# Reshaping a minibinder against CBCO1

The starting design is a 74-residue helical minibinder that rests its first and third helices on CBCO1, a protein from Archelosauria. The target sequence may cover just one domain.

Target: KLEEFLNFRQVKTSLKEAVLLDYYGSGFWWAKERDFTHLQLSGFMAVLNFVLENISTKHMTLEDNIKELGRAMAGIGESHSEKSGGLDFFSVDQAKAIISYLKSSLFQHYKLYEYLFHSPREELVIGIDVSNLYE

Starting binder: MSKEEIARAILRVFLRARNLEELYSGLYNIVKEADDDDDDDDKEYILQTIAILFIASGEGEEFLEDFIKLLKEN

Backbone model:
């Protein structure tokens, strides 16, 4: 029973690493296909990190994380906006594409990301649910 | 394959499938490749990983049971 519990923790660790590689790798490729400049690519990767850290560090709900992304992107296309968050080198169309990309990737699978990146203290309930697979 | 490579393959299917047919077909192929190699340790790891992903994603135990039934019928 202890060995089986440790095997599930190993699976969770391997999945977390795989999700990180997929999330950043797929995002990088997506941005290159859209011909983002080096500055835009760097900014986009920073947005990806921001959204993931909202889950892993701040434990934001889906709704709160979407709202924070919207705030980060809200100033794009407006001249002299103090609330752009330094992302004014994106066009409005690029900002819409970034939001749509995250909606069809991380946000669509939000429960999985929460499971993989939340602390052990909050994960006890989820761990109990997984233990039903020991049959 | 290594455990990390297996996890990446399974996750890629899970995150990119557009419907249940693509999902079940992709996962089935991964299980059958391990089954054809007669590697019981890899097959167990694969099934455990798939089960965890169904539960963690909120897809529910019913989809997992349907997938297991598919494996047994083929």
């Amino acid at each position: 029973k202890l060995e089986e519990f440790l095997n599930f923790r190993q699976v969770k660790t391997s999945l977390k690493e795989a999700v990180l590689l997929d999330y950043y790798g797929s995002g990088f490729w997506w941005a290159k296909e859209r011909d983002f400049t080096h500055l835009q690519l760097s900014g986009f990767m920073a947005v990806l990190n921001f959204v993931l850290e909202n889950i892993s560090t701040k434990h934001m709900t889906l709704e709160d994380n979407i709202k924070e992304l919207g705030r980060a992107m809200a100033g794009i296309g407006e001249s002299h906006s103090e609330k752009s968050g330094g992302l004014d080198f994106f066009s409005v169309d690029q900002a819409k594409a970034i939001i749509s990309y995250l909606k069809s990737s991380l946000f669509q699978h939000y429960k999985l990301y929460e499971y993989l990146f939340h602390s052990p203290r909050e994960e006890l309930v989820i761990g109990i649910d997984v233990s039903n697979l020991y049959e | 394959m290594s455990k990390e490579e297996i996890a990446r393959a399974i996750l890629r299917v899970f995150l990119r499938a557009r419907n249940l047919e693509e999902l079940y077909s992709g996962l089935y192929n991964i299980v059958k490749e391990a089954d054809d190699d007669d590697d019981d340790d890899d097959k167990e790891y694969i099934l455990q990983t798939i089960a965890i992903l169904f539960i963690a994603s909120g897809e529910g135990e019913e989809f997992l049971e349907d997938f297991i039934k598919l494996l047994k019928e083929n």

Nobody has measured binding here, and every structure and outcome is a computational prediction.

On helix 1, the binder's A7, R8, L11 and L15 lie along the target's S14, A18, V19 and H109. Binder R16 forms a salt bridge with target D22 and a hydrogen bond with S26, while binder E4 sits near the like-charged target E17. On helix 3, the binder's Y45, T49, I52, L53 and A56 cover a hydrophobic patch made of the target's F8, V11, L15, L112 and Y115.

Each mutant is built from, and compared with, the best design so far, which I call the template. Replacements always refer to the binder.

## I52Y+A56R

Is this mutant predicted to bind worse? Yes, much worse. In the template, binder I52 nestles among the target's F8, V11 and Y115, and A56 touches Y115. With tyrosine and arginine there, the binder cannot be placed reliably. Both are larger and more polar, so they may crowd a snug hydrophobic patch, though either could be responsible.

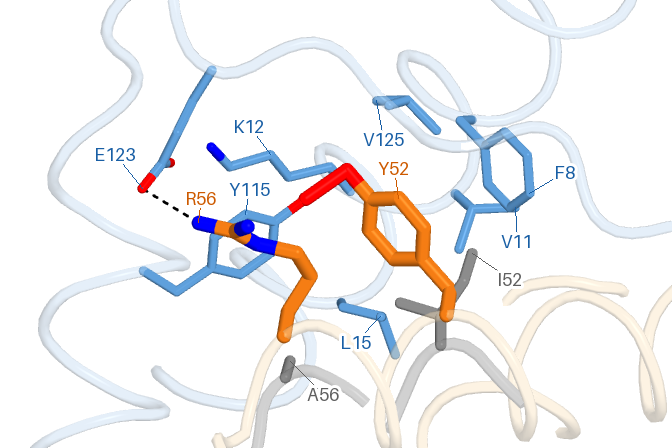
I52Y+A56R near target F8, V11 and Y115, with old side chains in gray, new ones in orange and target residues in blue. Dashes in these pictures mark polar contacts in a single prediction; the description keeps to bonds found in a majority of the models.

## E44K+I55Y

Should we expect E44K+I55Y to boost binding? Yes, a boost is likely. Neither original residue holds a steady contact. Now binder K44 leans on target Y134, and Y55 reaches target I126. Lysine's long carbon chain can lie against an aromatic ring, so either replacement might help by widening the interface. This mutant becomes the template.

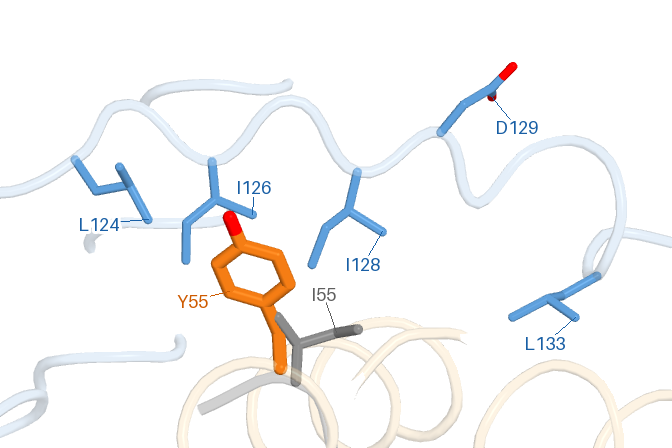
I55Y beside target L124, I126 and I128.

## L15Q+K72F

What does this pair do to the predicted strength of the complex? It weakens it severely. Binder L15 had rested against target H109, with a backbone hydrogen bond as well, while K72 had no steady partner. The mutant has no dependable docking position. Putting polar glutamine at a hydrophobic contact is the likelier cause, though K72F cannot be cleared.

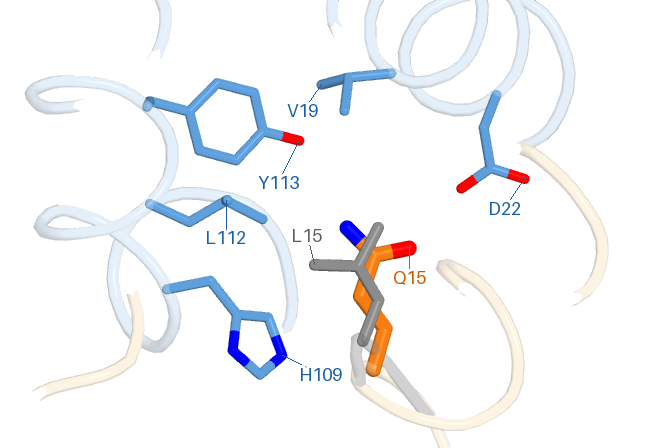
L15Q with target D22, H109 and L112.

## R16D+L53K

In the model, does R16D+L53K tighten or loosen the complex? It loosens it drastically, leaving the binder's placement uncertain. Aspartate would confront target D22 with a like charge where arginine made a salt bridge. Lysine would bring a charge to the target's L15 and L112, where leucine sat comfortably. Either mismatch could be enough.

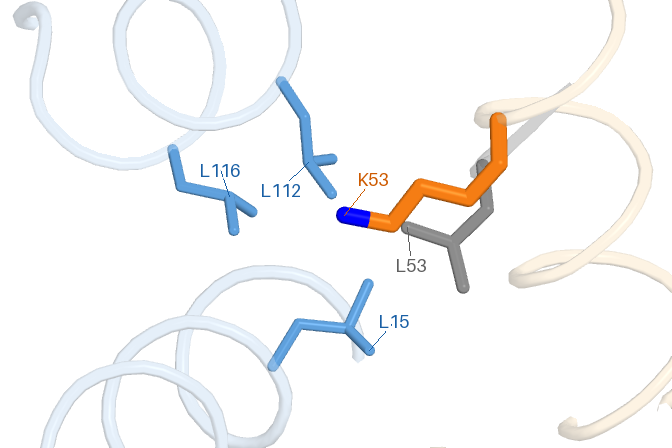
L53K laid onto the earlier design's pose, near target L15, L112 and L116.

## L11V

Any predicted binding penalty from L11V? None; it's a bonus. Valine keeps leucine's contacts with target A18 and V19 and adds D22. Elsewhere, binder Y45 loses a hydrogen bond to target S14, and T49 eases away from target V11 and L15. The gain belongs to this one replacement, perhaps because a shorter side chain lets helix 1 settle better. V11 joins the template.

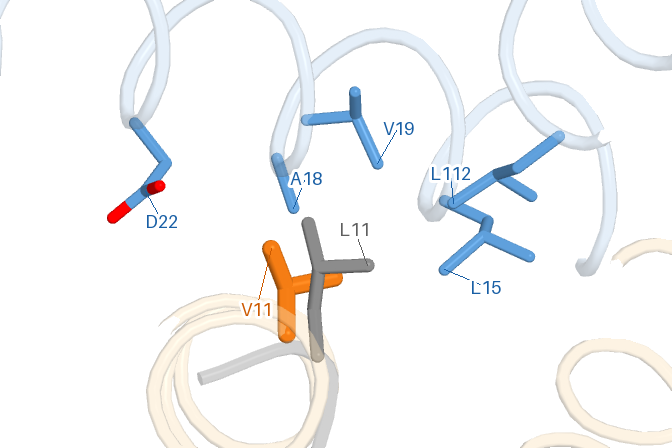
L11V among target A18, V19 and D22.

## R8W+L15H

Is the R8W+L15H mutant expected to bind worse? Yes, far worse. In the template, binder R8 lies across target A18 and L21, and L15 touches D22 and H109. No trustworthy arrangement emerges for the mutant. Rigid tryptophan may fit poorly where flexible arginine lay, and histidine is another polar substitute for L15, but their effects cannot be separated.

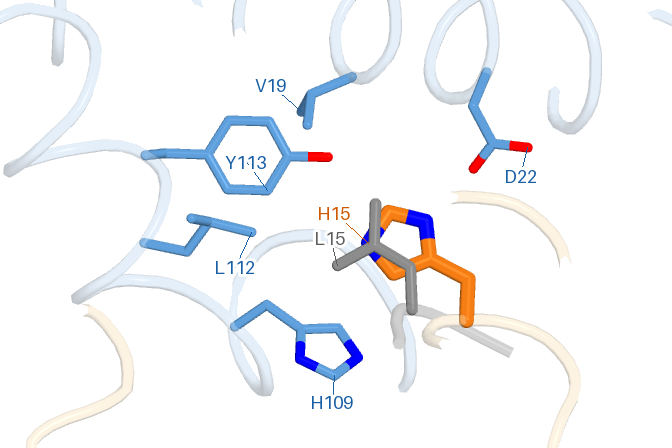
L15H near target D22, H109 and Y113.

## V31F+L71Y

Should we expect a boost from V31F+L71Y? No, expect a decline. Position 31 makes no steady target contact before or after, while Y71, unlike the leucine, grazes target L133 and Y134. Binder Y55 also gains target Y115, and A56 forms a backbone hydrogen bond with target L112. These added contacts don't explain the decline; the larger rings may disturb the binder's own packing.

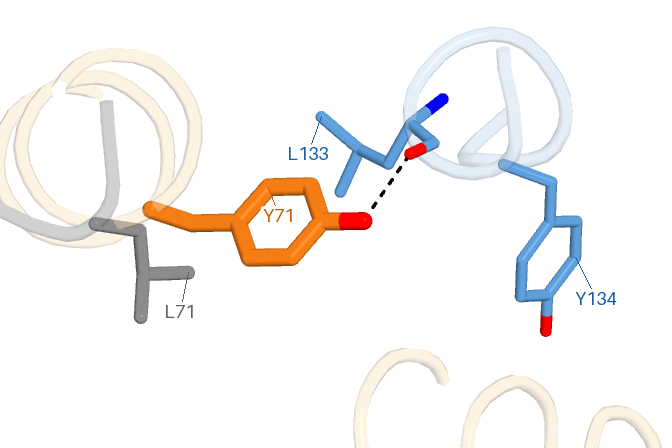
L71Y beside target L133 and Y134.

## L15I+A56E

What does L15I+A56E do to the modelled complex? It weakens it greatly, and the binder's position becomes unreliable. Isoleucine is as hydrophobic as leucine but branches nearer the backbone, which could spoil the fit against target D22 and H109. Glutamate puts bulk and charge where alanine met target Y115. Leucine's exact shape may matter, but A56E could also account for everything.

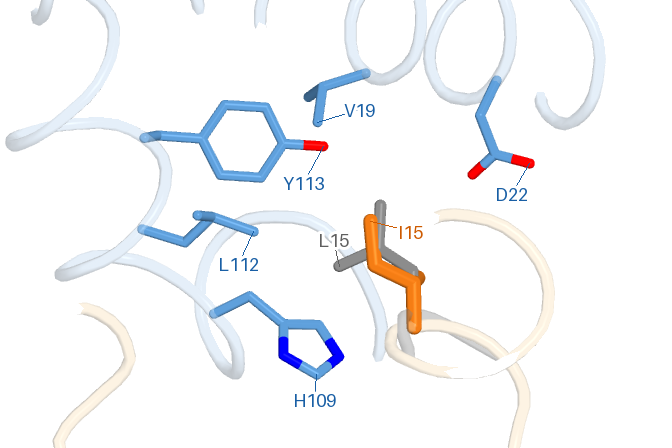
L15I with target V19, D22 and H109.

## D35E+I68L

Does this pair tighten or loosen the computed complex? Neither; it is about the same. Binder position 35 stays acidic and without a steady target contact, and L68 touches target L133 just as I68 did. These conservative replacements appear to preserve what was there, and the template stays as it is.

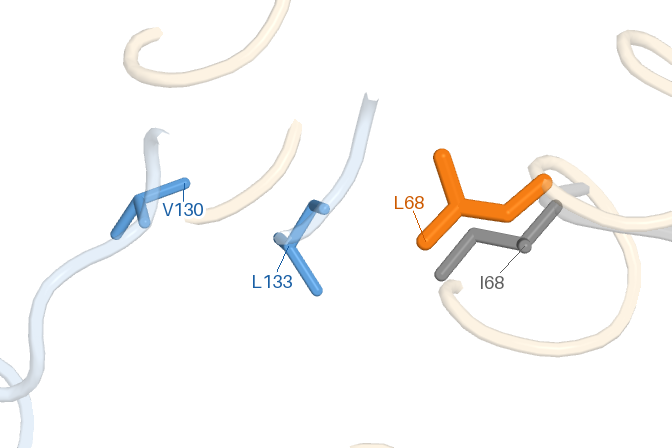
I68L next to target V130 and L133.

## R16T+L47V

Is a binding penalty predicted for R16T+L47V? Yes, a heavy one. Threonine loses arginine's links to target D22 and S26, and binder A7 leaves target S14. There are gains too: V47 meets target V130, L133 and Y134 where leucine only brushed Y134, binder R12 takes up a salt bridge with D22, and Y55 reaches target Y115. They evidently don't compensate, which suggests that position 16 needs to reach its polar partners.

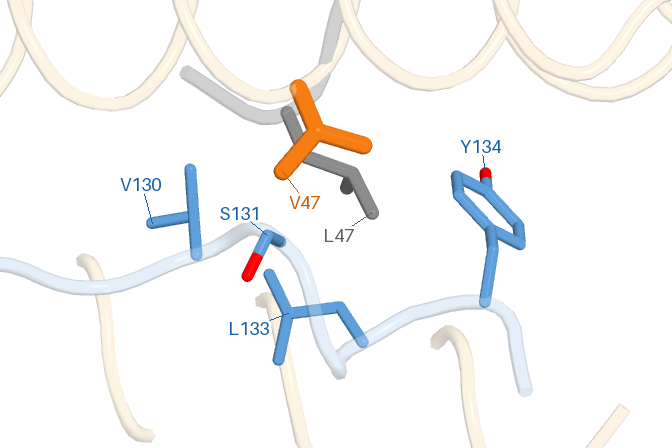
L47V near target V130, L133 and Y134.

## V11F+T49Y

Is this mutant predicted to bind worse? Yes, by a wide margin. Binder F11 keeps target V19 but trades A18 and D22 for L15, L112, Y115 and L116. Y49 only skims target L15 and Y115, much as threonine skimmed V11 and L15.

The whole binder shifts. Its L15 gains target L112 and Y113, and its L53 moves from target L15 to Y115, while A7 and I52 lose target S14 and V11, respectively. The rings probably demand more room than the original seating allows.

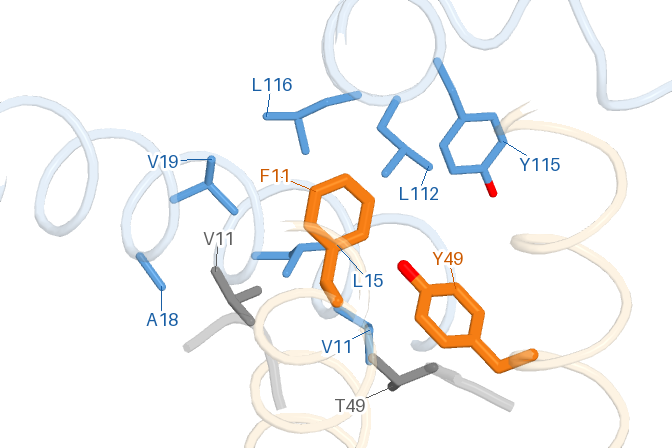
V11F+T49Y among target L15, V19, L112 and Y115.

## R16H+L27F

Should we expect R16H+L27F to boost binding? Yes, the model favors it. Histidine gives up the salt bridge but hydrogen-bonds to both target D22 and S26, and rests against D22. Position 27 has no steady target contact either way. Binder F14 also gains target L112, and T49 settles onto target L15.

Reaching both polar partners may matter more than carrying a positive charge, although F27 could be helping from within the binder. Both replacements enter the template.

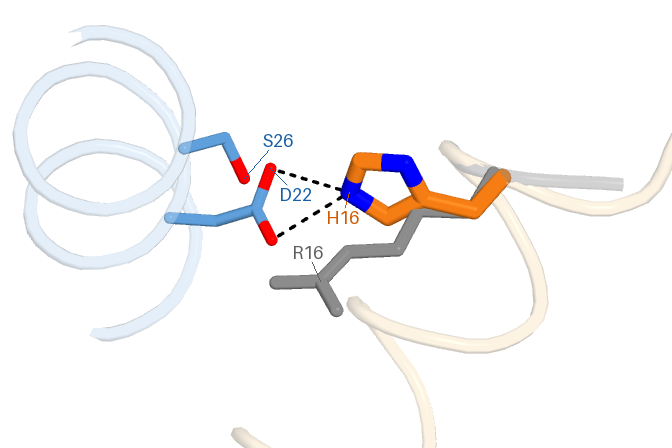
R16H facing target D22 and S26.

## L71P

What does L71P do to predicted binding? It weakens it. Neither leucine nor proline steadily touches the target, and binder K44 even regains contact with target Y134, so the interface offers no explanation. Proline tends to disrupt helices. Together with the earlier tyrosine mutant, this suggests that L71 helps hold helix 4 in place.

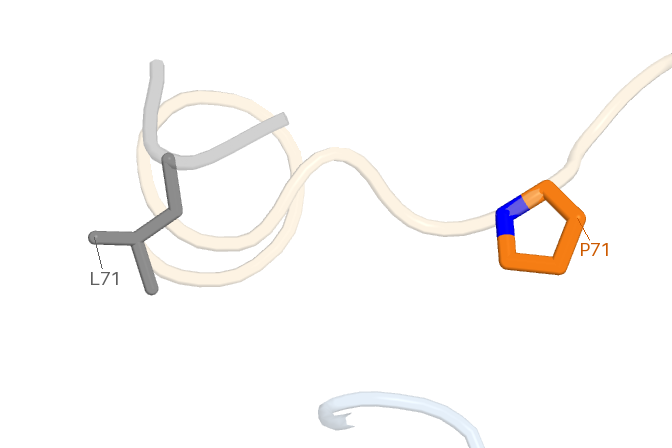
L71P with the old binder laid onto the new pose and no target residue close enough to draw.

## I52W+A56W

In the model, do these tryptophans tighten or loosen the complex? They loosen it sharply. Binder W52 abandons isoleucine's partners, target F8 and V11, for V125. W56 still touches target Y115, and binder K44 picks up Y134. Tryptophan is largely hydrophobic, so excess size looks like the problem, as it may have been with I52Y+A56R.

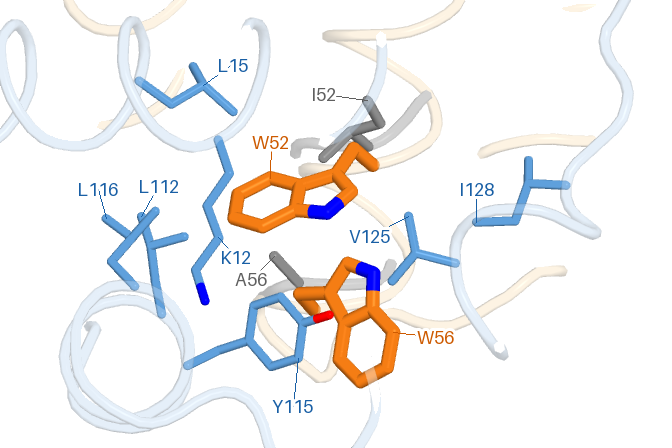
I52W+A56W near target L15, Y115 and V125.

## Q48M+Y55F

Any predicted penalty from Q48M+Y55F? Yes, a large one. In the template, binder Q48 touches target V130 and Y55 touches I128, but the mutant finds no convincing placement. Those contacts hardly explain it, since methionine and phenylalanine should suit hydrophobic partners. Both replacements remove hydrogen-bonding groups, but which loss matters, if either, is unclear.

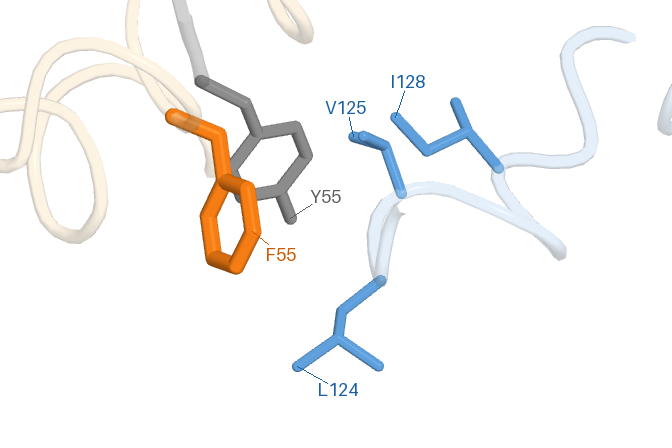
Y55F laid onto the earlier design's pose, beside target L124, V125 and I128.

## T49S+Y55I

Is the T49S+Y55I mutant expected to bind worse? No, better. Serine keeps threonine's contact with target L15 and lets go of target V11. Position 55 returns to its original isoleucine, which only brushes target V125 and I128, where tyrosine leaned on I128. Less bulk may let helix 3 sit more comfortably, and tyrosine is evidently dispensable here. This pair is carried into the template.

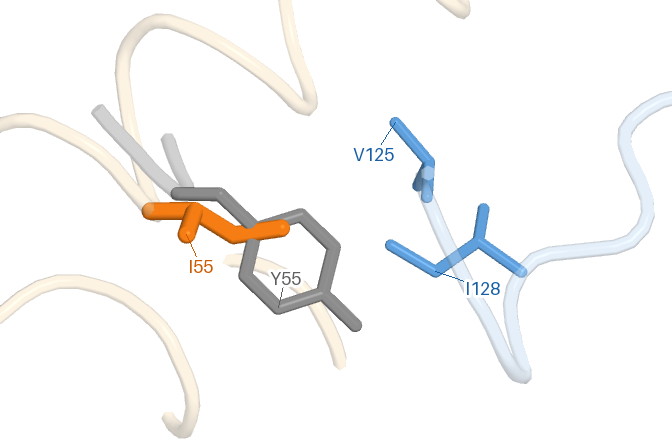
Y55I near target V125 and I128.

## I6L+R18D

Should we expect I6L+R18D to boost binding? No, expect essentially no change. Neither position has a steady target contact before or after, though binder Q48 gains target V130. Even a charge reversal seems tolerated in the binder's loop at position 18. The template is kept.

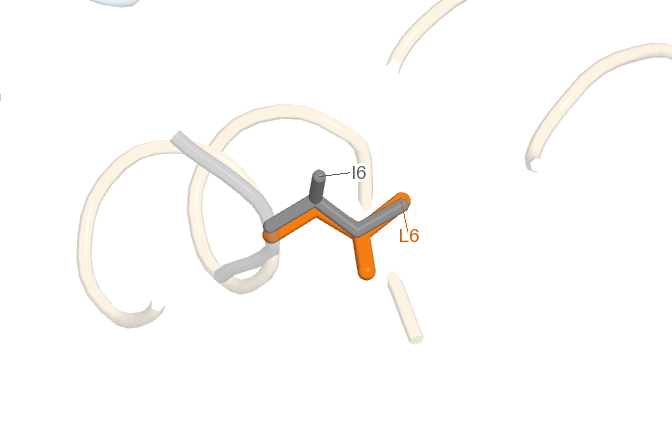
I6L, with no target residue close enough to draw.

## What the target wants

The best design is the T49S+Y55I mutant, which differs from the start by L11V+R16H+L27F+E44K+T49S. It is predicted to bind far better than the starting design, with a confidently modelled interface.

Final binder: MSKEEIARAIVRVFLHARNLEELYSGFYNIVKEADDDDDDDDKKYILQSIAILFIASGEGEEFLEDFIKLLKEN

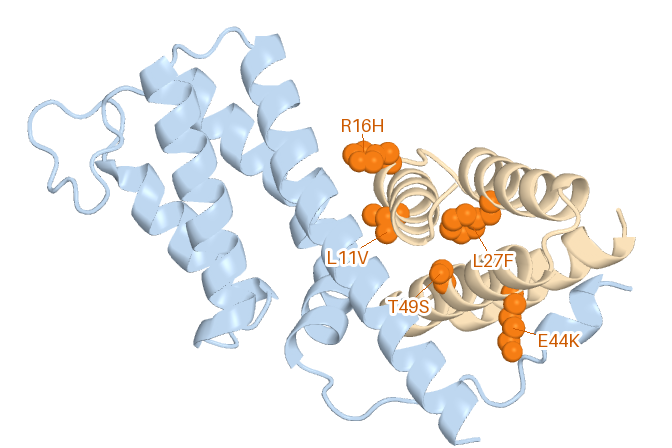
The final complex, with the target in pale blue, the binder in pale orange and side chains that differ from the start as orange spheres.

On binder helix 1, the predictions favor a compact valine at 11 against target A18 and V19, leucine at 15 against D22 and H109, and a side chain at 16 that can hydrogen-bond to D22 and S26. Histidine and arginine both reach those partners. A7, R8 and F14 complete this face.

On helix 3, they favor modestly sized side chains over the target's F8, V11, L15, L112 and Y115: serine at 49, hydrophobic I52 and L53, and tiny A56. Alongside, binder Y45 covers target V11 and Q48 hydrogen-bonds to target N7. At the rim, binder D40, K43, L47, I68 and K72 gather around target L133 and Y134.

The predictions argue against large rings at binder positions 11, 49, 52 and 56, new charges on the hydrophobic patch, an acidic or short side chain at 16, and replacing L15 or L71. Most of these lessons come from paired replacements, so individual blame is tentative. Overall, the model favors a close fit over added bulk.